User: The target is an interleukin-19-like protein from Bufo.

Target sequence: MRTLFGYPGIVVFWIIRILGSNAIGNQCPVSTDIKEFKRSFEKVKDFLYDKDTITDVTLLKAKVLKHIQPFEQCCFLRNLGNFYVINVFPVLELSPVEQQRVLIHLANSVLSFSKELNKCHTDLRCPCGQQSHTIMKQFKEDYFKISATNAPIKAIGELNILFHWIEKNFLP

Starting nanobody, numbered sequentially along the chain: QVQLQESGGGLVQPGGSLRLSCAASGDVPRIILMGWYRQSPGKQRELVATIFRSIGLIHVYSVKGRFTISRENAKNAWYLQMNSLKPEDTGVYYCHALDRSFTESWGQGTQVTVSS

Structure prediction before any mutation:
Amino acid sequence: MRTLFGYPGIVVFWIIRILGSNAIGNQCPVSTDIKEFKRSFEKVKDFLYDKDTITDVTLLKAKVLKHIQPFEQCCFLRNLGNFYVINVFPVLELSPVEQQRVLIHLANSVLSFSKELNKCHTDLRCPCGQQSHTIMKQFKEDYFKISATNAPIKAIGELNILFHWIEKNFLP
Amino acid sequence: QVQLQESGGGLVQPGGSLRLSCAASGDVPRIILMGWYRQSPGKQRELVATIFRSIGLIHVYSVKGRFTISRENAKNAWYLQMNSLKPEDTGVYYCHALDRSFTESWGQGTQVTVSS
């Protein structure tokens, strides 16, 4: 009888915790503060407004993101985060040191998030499938069709699309 | 694998300066990010500064402008210049590298002590 009363809160809490995180990748818990992550992006967006001259291309298509199967969402986010850290942030230079400092802070936030997802992948809690591979391949093809000067700016500006999708799928 | 070795730590008075060095060996061409972390007594390891290896135009975030990271890719080395040191900067400083497979490498750490 003590087991029922002594542990019903622990068991119920544990079950509720798992159910509450199923839609946002219950296999890969992340400690990333999404509000702080968005705030870092908003600061970068404030000074990138007039630098993005590409208006007829969208790299992160909301329709495509909406149909990613839940079990592939972690791997997609992992691959996307890795791409930003490897190919996007390293090539973008902003003249004012203050703007560059804000950009590097955002890059470090993406890096921290990506490290958590990469650990999950190594631990077999972030499986990859054909859907995430196909979507990343198309994203990379579209990215490299844009000029080297404009592509990083476009990709960073589209992080608002990613944050909206993360909030709908990964946060309670 | 990449191996990292720090040097340049030591005891310094408040207001002084130190220059930490990190030498990398092994599979160095795969490194994409280089940086410095520190761990103060009783605290978690925190990022101090980072710089991208392949783009010479990406600049360093330093804590409140007192620390500057730089690199010498030809020597497989990067540096942390620490100016206007304060007692709260005391801790173990670790150099850090991230490769294209997202494998992290860490140095053994070098002690920095700022006290009068």

Model: All structures and outcomes here are computational predictions, not laboratory measurements.

User: A variant changes binder phenylalanine 52 to valine, leucine 98 to phenylalanine and arginine 100 to threonine. CDR2's Phe52 packs against target Phe89 and Pro90, while CDR3's Leu98 and Arg100 graze target Leu111 and Ile86, respectively. Better, worse or a tie?

Model: Worse, by prediction, with no reliable pose. Valine may be too small to replace the aromatic ring, though any of the edits could contribute. The starting design remains the current lead.

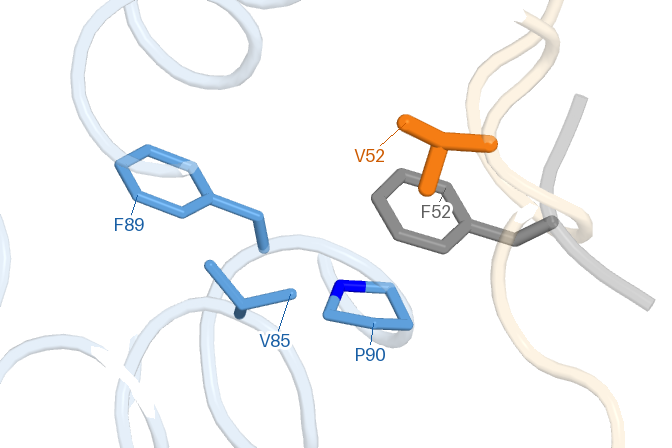
Phenylalanine 52 to valine near target Phe89 and Pro90, with old side chains gray, new ones orange and target residues blue. These views use one predicted model apiece and draw its polar contacts as dashes; the text follows the consensus of the predictions, so the two can differ.

User: What's the likely effect of leucine 33 to arginine, phenylalanine 52 to methionine and isoleucine 58 to alanine? CDR1's Leu33 rests on target Leu111, Phe52 on Phe89 and Pro90, and CDR2's Ile58 on Pro90 and Ile104.

Model: Likely a loss in binding, and the model cannot place the binder confidently. Putting charge beside a leucine while trimming nonpolar side chains probably undermines hydrophobic packing.

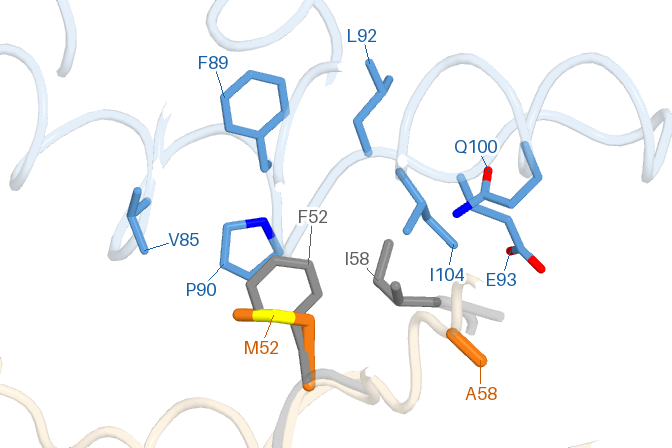
Phenylalanine 52 to methionine and isoleucine 58 to alanine, overlaid on the earlier pose near target Phe89, Pro90 and Ile104.

User: Do threonine 50 to isoleucine, phenylalanine 52 to isoleucine and leucine 98 to methionine weaken or strengthen binding? Besides Phe52's packing, CDR2's Thr50 brushes target Asn108, and Leu98 brushes Leu111.

Model: They are predicted to weaken it, leaving the pose uncertain. Isoleucine is hydrophobic but may lack the broad surface position 52 needs.

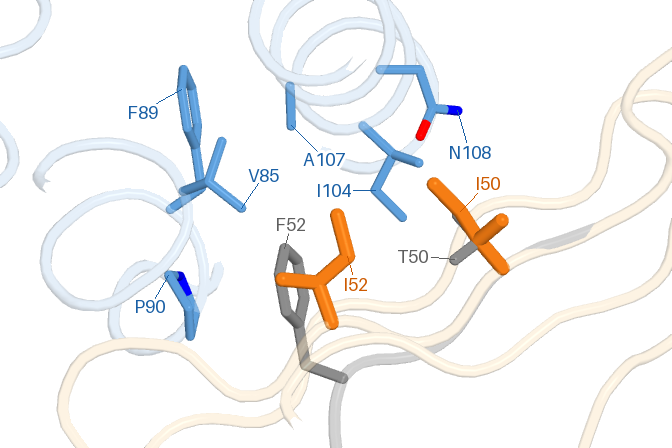
Threonine 50 and phenylalanine 52 to isoleucine, overlaid on the earlier pose near target Phe89 and Asn108.

User: How would phenylalanine 52 to leucine, leucine 98 to phenylalanine and arginine 100 to serine change the interaction? Of these, only Phe52 packs closely, against target Phe89 and Pro90.

Model: They would be expected to weaken it. No dependable pose emerges, and adding a ring at 98 apparently does not compensate for removing one at 52.

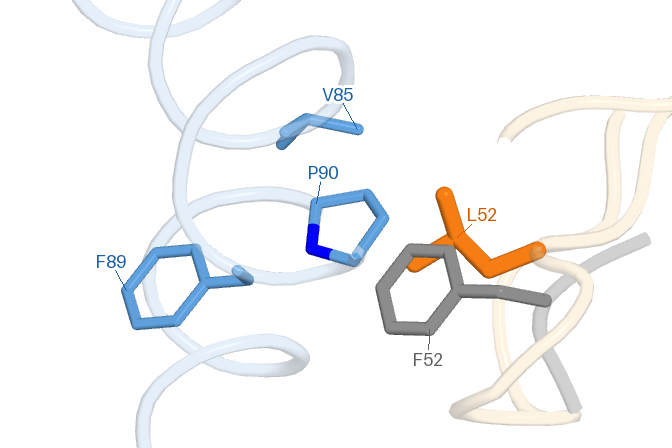
Phenylalanine 52 to leucine near target Val85, Phe89 and Pro90.

User: Take phenylalanine 52 to isoleucine, leucine 57 to glutamate and phenylalanine 102 to methionine. Alongside Phe52's contacts, CDR2's Leu57 grazes target Glu93 and Gln100, and CDR3's Phe102 covers Asn82, Val85, Ile86, Ser114 and Asn118. Does this variant bind more tightly?

Model: No, predicted binding is weaker and the placement unresolved. Two packing rings disappear, and the new glutamate could repel target Glu93.

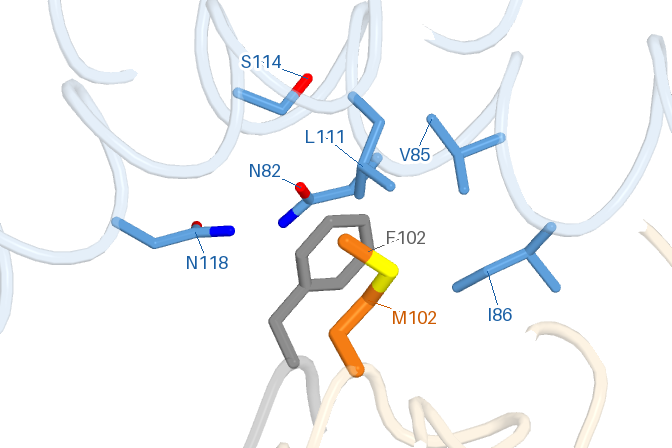
Phenylalanine 102 to methionine near target Val85, Ile86 and Ser114.

User: Consider leucine 33 to methionine, phenylalanine 52 to tryptophan and isoleucine 55 to leucine. Leu33 contacts target Leu111, Phe52 contacts Phe89 and Pro90, and CDR2's Ile55 contacts Pro90 and Val91. Better, worse or a tie?

Model: Better in the prediction, so this becomes the current lead. The pose shifts. Trp52 packs against target Val85, Ala107 and Leu111 and hydrogen-bonds to Asn108. Met33 keeps Leu111, and Leu55 meets Phe89 and Ile104. Binder Phe102 gains target Lys115, while Ile58 loses Ile104. Tryptophan's broad ring and hydrogen-bond donor plausibly suit this mixed surface, although no edit is isolated.

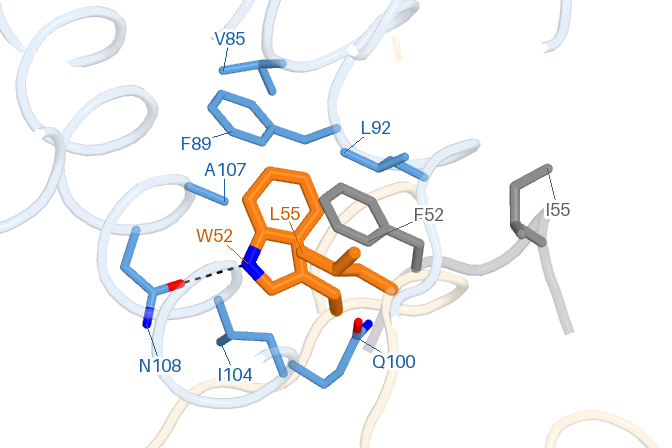
Phenylalanine 52 to tryptophan and isoleucine 55 to leucine near target Phe89, Ile104 and Asn108.

User: What's the likely effect of proline 29 to serine and serine 54 to valine? CDR1's Pro29 has no consistent target contact, and CDR2's Ser54 skims target Pro90.

Model: Likely a loss in binding. Val54 packs against target Pro90 and Ser29 makes no stable contact, so the contacts don't explain it. Removing proline might loosen CDR1.

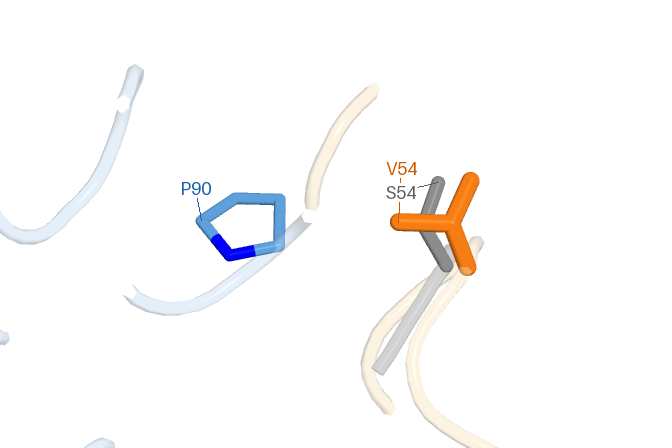
Serine 54 to valine beside target Pro90.

User: Do tryptophan 52 to threonine, serine 54 to valine and arginine 100 to lysine weaken or strengthen binding? Trp52 engages target Val85, Ala107, Asn108 and Leu111. Ser54 grazes Pro90, and Arg100 grazes Ile86 and Asn87.

Model: They greatly weaken predicted binding, with no trustworthy pose. Threonine probably leaves much of tryptophan's space empty.

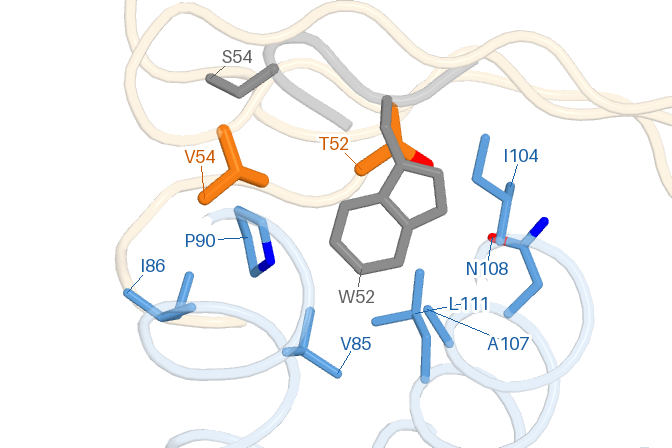
Tryptophan 52 to threonine and serine 54 to valine near target Pro90, Asn108 and Leu111.

User: How would isoleucine 32 to leucine and arginine 100 to lysine change the interaction? CDR1's Ile32 lightly contacts target Val85, as Arg100 does Ile86 and Asn87.

Model: They would strengthen it in the model, and this becomes the current lead. Leu32 packs against target Val85 and Ile86, and Lys100 against Ile86, though binder Phe102 loses Val85. Leucine's different branching and lysine's flexible carbon chain may fit this nonpolar patch more closely.

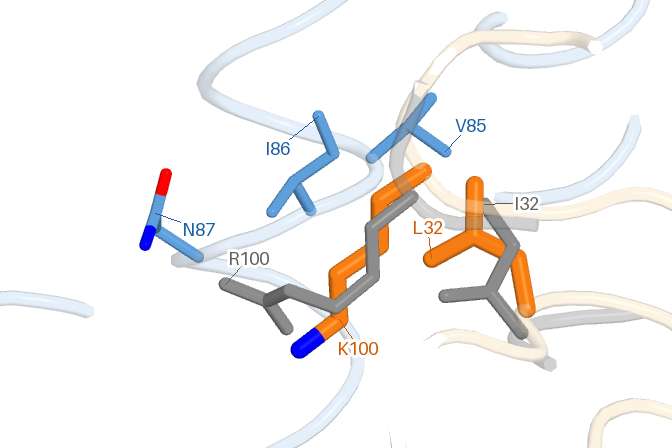
Isoleucine 32 to leucine and arginine 100 to lysine near target Val85 and Ile86.

User: In CDR2, take arginine 53 to glutamate, serine 54 to valine and leucine 57 to lysine. Arg53 has no lasting target contact, Ser54 skims target Pro90, and Leu57 rests on Val97. Does this bind more tightly than the current lead?

Model: Yes, much more tightly by prediction, so it takes over. Lys57 forms a salt bridge with target Glu93, Val54 packs against Pro90 and Glu93, and Glu53 brushes Pro90. As the pose shifts, binder Leu32 gains target Pro90, framework Leu47 gains Asn108, and framework Tyr37 hydrogen-bonds to Lys115. Binder Leu55, Leu98 and Lys100 lose packing on target Ile104, Lys115 and Ile86, respectively. Charge pairing plausibly helps, but the edits share the credit.

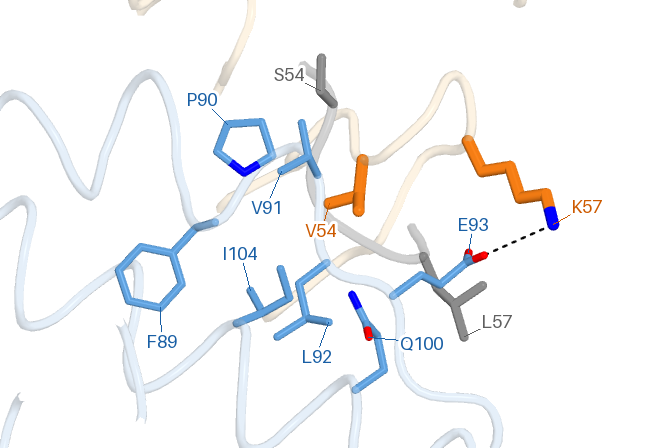
Serine 54 to valine and leucine 57 to lysine near target Pro90 and Glu93.

User: Consider lysine 57 to asparagine and glutamate 104 to aspartate. Lys57 pairs with target Glu93, and CDR3's Glu104 packs and forms a salt bridge with target Lys115. Better, worse or a tie?

Model: Far worse, as computed, with the pose in doubt. Asparagine has no charge and aspartate has less reach, so both salt bridges may suffer.

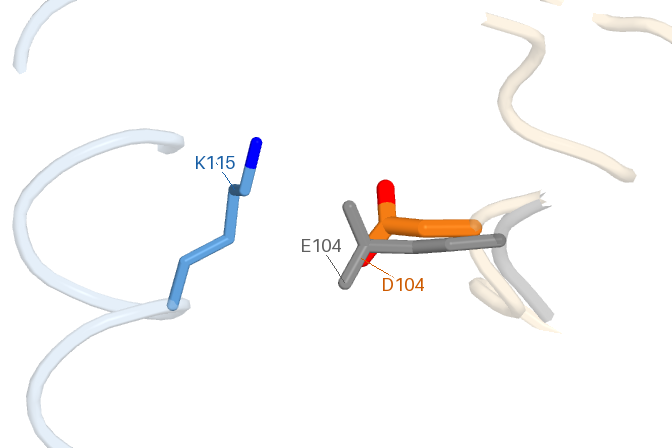
Glutamate 104 to aspartate, overlaid on the earlier pose beside target Lys115.

User: What's the likely effect of leucine 32 to isoleucine, phenylalanine 102 to leucine and glutamate 104 to leucine? Leu32 contacts target Ile86 and Pro90. Phe102 covers Asn82, Val85, Ile86, Leu111 and Ser114, and Glu104 pairs with Lys115.

Model: Likely a large loss in binding, without a settled pose. The leucines supply neither a ring nor a charge, which probably matters more than the subtle edit at 32.

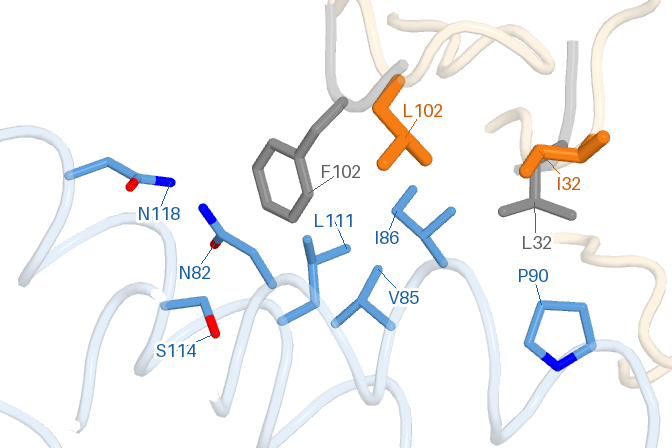
Phenylalanine 102 to leucine and leucine 32 to isoleucine, overlaid on the earlier pose near target Ile86 and Pro90.

User: Do tryptophan 52 to glutamine and lysine 100 to tryptophan weaken or strengthen binding? Trp52 packs against target Val85, Ile104, Ala107 and Leu111 and hydrogen-bonds to Asn108. Lys100 only grazes Ile86.

Model: They weaken it sharply in the model, which finds no convincing placement. Glutamine can donate a hydrogen bond, but presumably cannot replace the ring's packing.

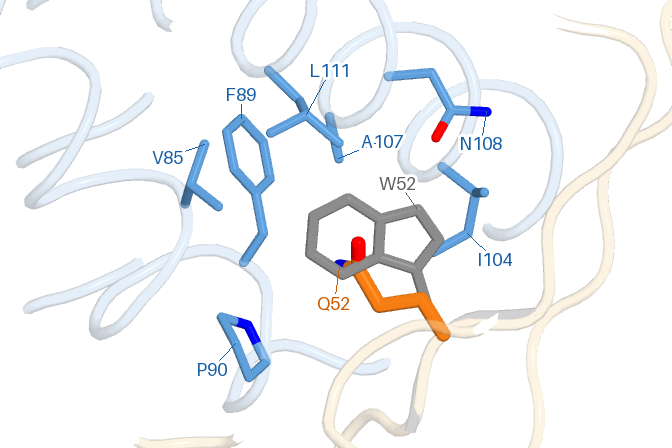
Tryptophan 52 to glutamine, overlaid on the earlier pose near target Val85, Asn108 and Leu111.

User: How would threonine 50 to valine, leucine 55 to arginine and phenylalanine 102 to glutamine change the interaction? Thr50 hydrogen-bonds to target Asn108. Leu55 packs against Val91 and shares a backbone hydrogen bond with Pro90. Phe102 covers the patch around Ile86.

Model: They would be expected to weaken it greatly, and no pose is reliable. Valine lacks threonine's hydroxyl, and the other edits put polar groups against largely nonpolar surfaces.

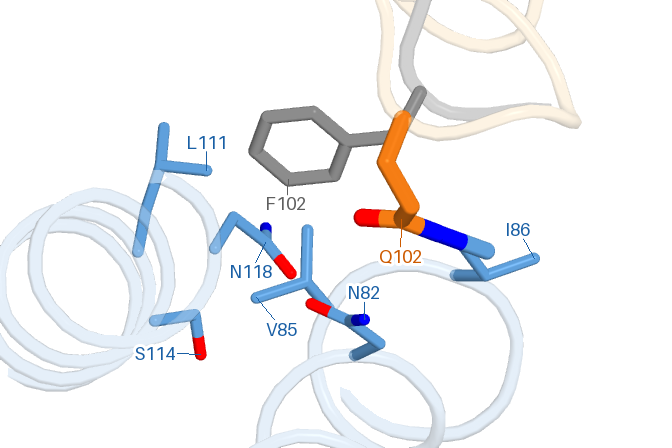
Phenylalanine 102 to glutamine near target Val85, Ile86 and Leu111.

User: Take threonine 50 to tyrosine, aspartate 99 to asparagine and glutamate 104 to tyrosine. Thr50 bonds to target Asn108, CDR3's Asp99 skims Ile86, and Glu104 pairs with Lys115. Is binding tighter?

Model: No, predicted binding is much weaker and the pose unclear. Tyrosine may crowd position 50, and cannot keep the salt bridge at 104.

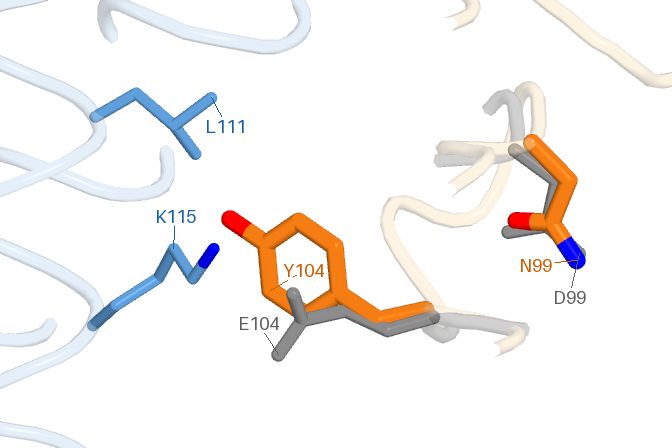
Glutamate 104 to tyrosine and aspartate 99 to asparagine, overlaid on the earlier pose near target Leu111 and Lys115.

User: Consider leucine 32 to isoleucine, methionine 33 to isoleucine and isoleucine 58 to proline. Leu32 contacts target Ile86 and Pro90, Met33 grazes Leu111, and Ile58 has no persistent contact. Better, worse or a tie?

Model: Better, by prediction, making this the current lead. Ile32 keeps target Ile86, Ile33 packs against Leu111, and Pro58 makes no regular contact. Binder Trp52 adds packing on target Phe89 and Asn108, and Phe102 on Lys115. A snugger fit at 33 or a stiffer CDR2 could help seat both rings.

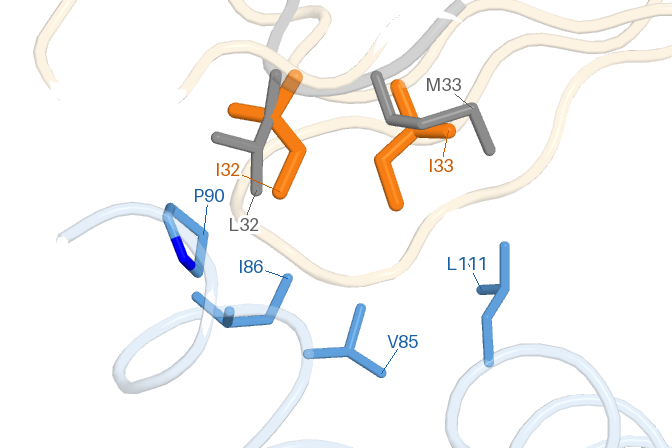
Leucine 32 and methionine 33 to isoleucine near target Ile86 and Leu111.

User: What's the likely effect of leucine 55 to threonine and phenylalanine 102 to proline? Leu55 engages target Pro90 and Val91. Phe102 spans Asn82, Val85, Ile86, Leu111, Ser114, Lys115 and Asn118.

Model: Likely a large loss in binding, with no credible pose. Both edits shed hydrophobic surface, and proline may also distort CDR3.

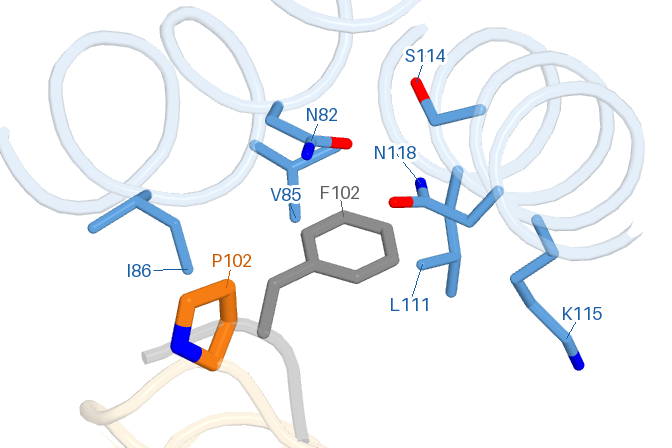
Phenylalanine 102 to proline, overlaid on the earlier pose near target Ile86, Leu111 and Lys115.

User: Do threonine 50 to serine, lysine 100 to histidine and phenylalanine 102 to isoleucine weaken or strengthen binding? Thr50 packs and hydrogen-bonds with target Asn108, Lys100 brushes Ile86, and Phe102 spans that same broad patch.

Model: They are predicted to weaken it. Ser50 keeps the hydrogen bond but not the packing, and His100 only skims target Ile86. Ile102 retains Asn82, Val85 and Ile86 but loses Leu111, Ser114, Lys115 and Asn118, suggesting it cannot bridge the patch.

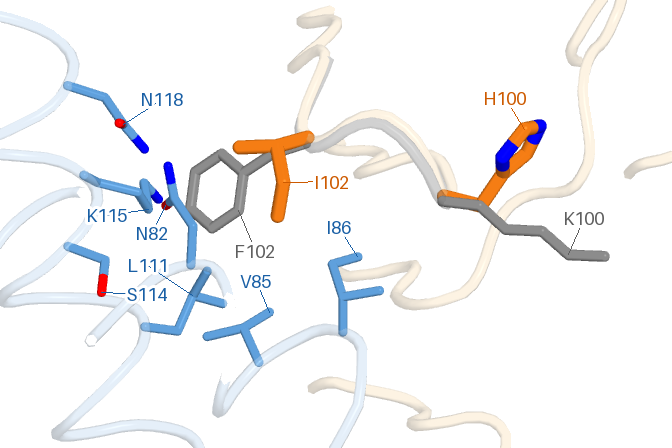
Phenylalanine 102 to isoleucine and lysine 100 to histidine near target Ile86, Leu111 and Lys115.

User: Which design is best overall?

Model: The variant that introduces Ile33 and Pro58. It has a confidently modelled interface and far better predicted binding than the start.

Final sequence: QVQLQESGGGLVQPGGSLRLSCAASGDVPRIIIMGWYRQSPGKQRELVATIWEVLGKPHVYSVKGRFTISRENAKNAWYLQMNSLKPEDTGVYYCHALDKSFTESWGQGTQVTVSS

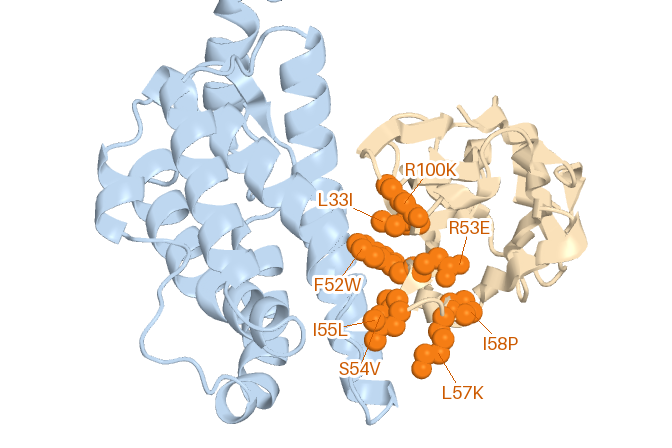
The final complex, with the target pale blue, the binder pale orange and side chains differing from the start as orange spheres.

User: What does this target want from a binder?

Model: The predictions favor two aromatic anchors: Trp52, packing among target Val85, Phe89, Ile104, Ala107 and Leu111 while hydrogen-bonding to Asn108, and Phe102, spanning from Ile86 to Lys115. Around them, aliphatic side chains at binder 32, 33, 54 and 55 meet target Ile86, Leu111, Pro90 and Val91, respectively.

They also favor complementary polar partners: binder Lys57 for target Glu93, Glu104 and Tyr37 for Lys115, and a small hydroxyl-bearing Thr50 for Asn108. The unedited binder His59 and Tyr61 hydrogen-bond to target Glu93 and His105, respectively, and both pack on Ile104.

The predictions argue against shrinking either anchor, disrupting the salt bridges or putting charge on the nonpolar contacts. Because every variant combines edits, each single-position preference remains an inference.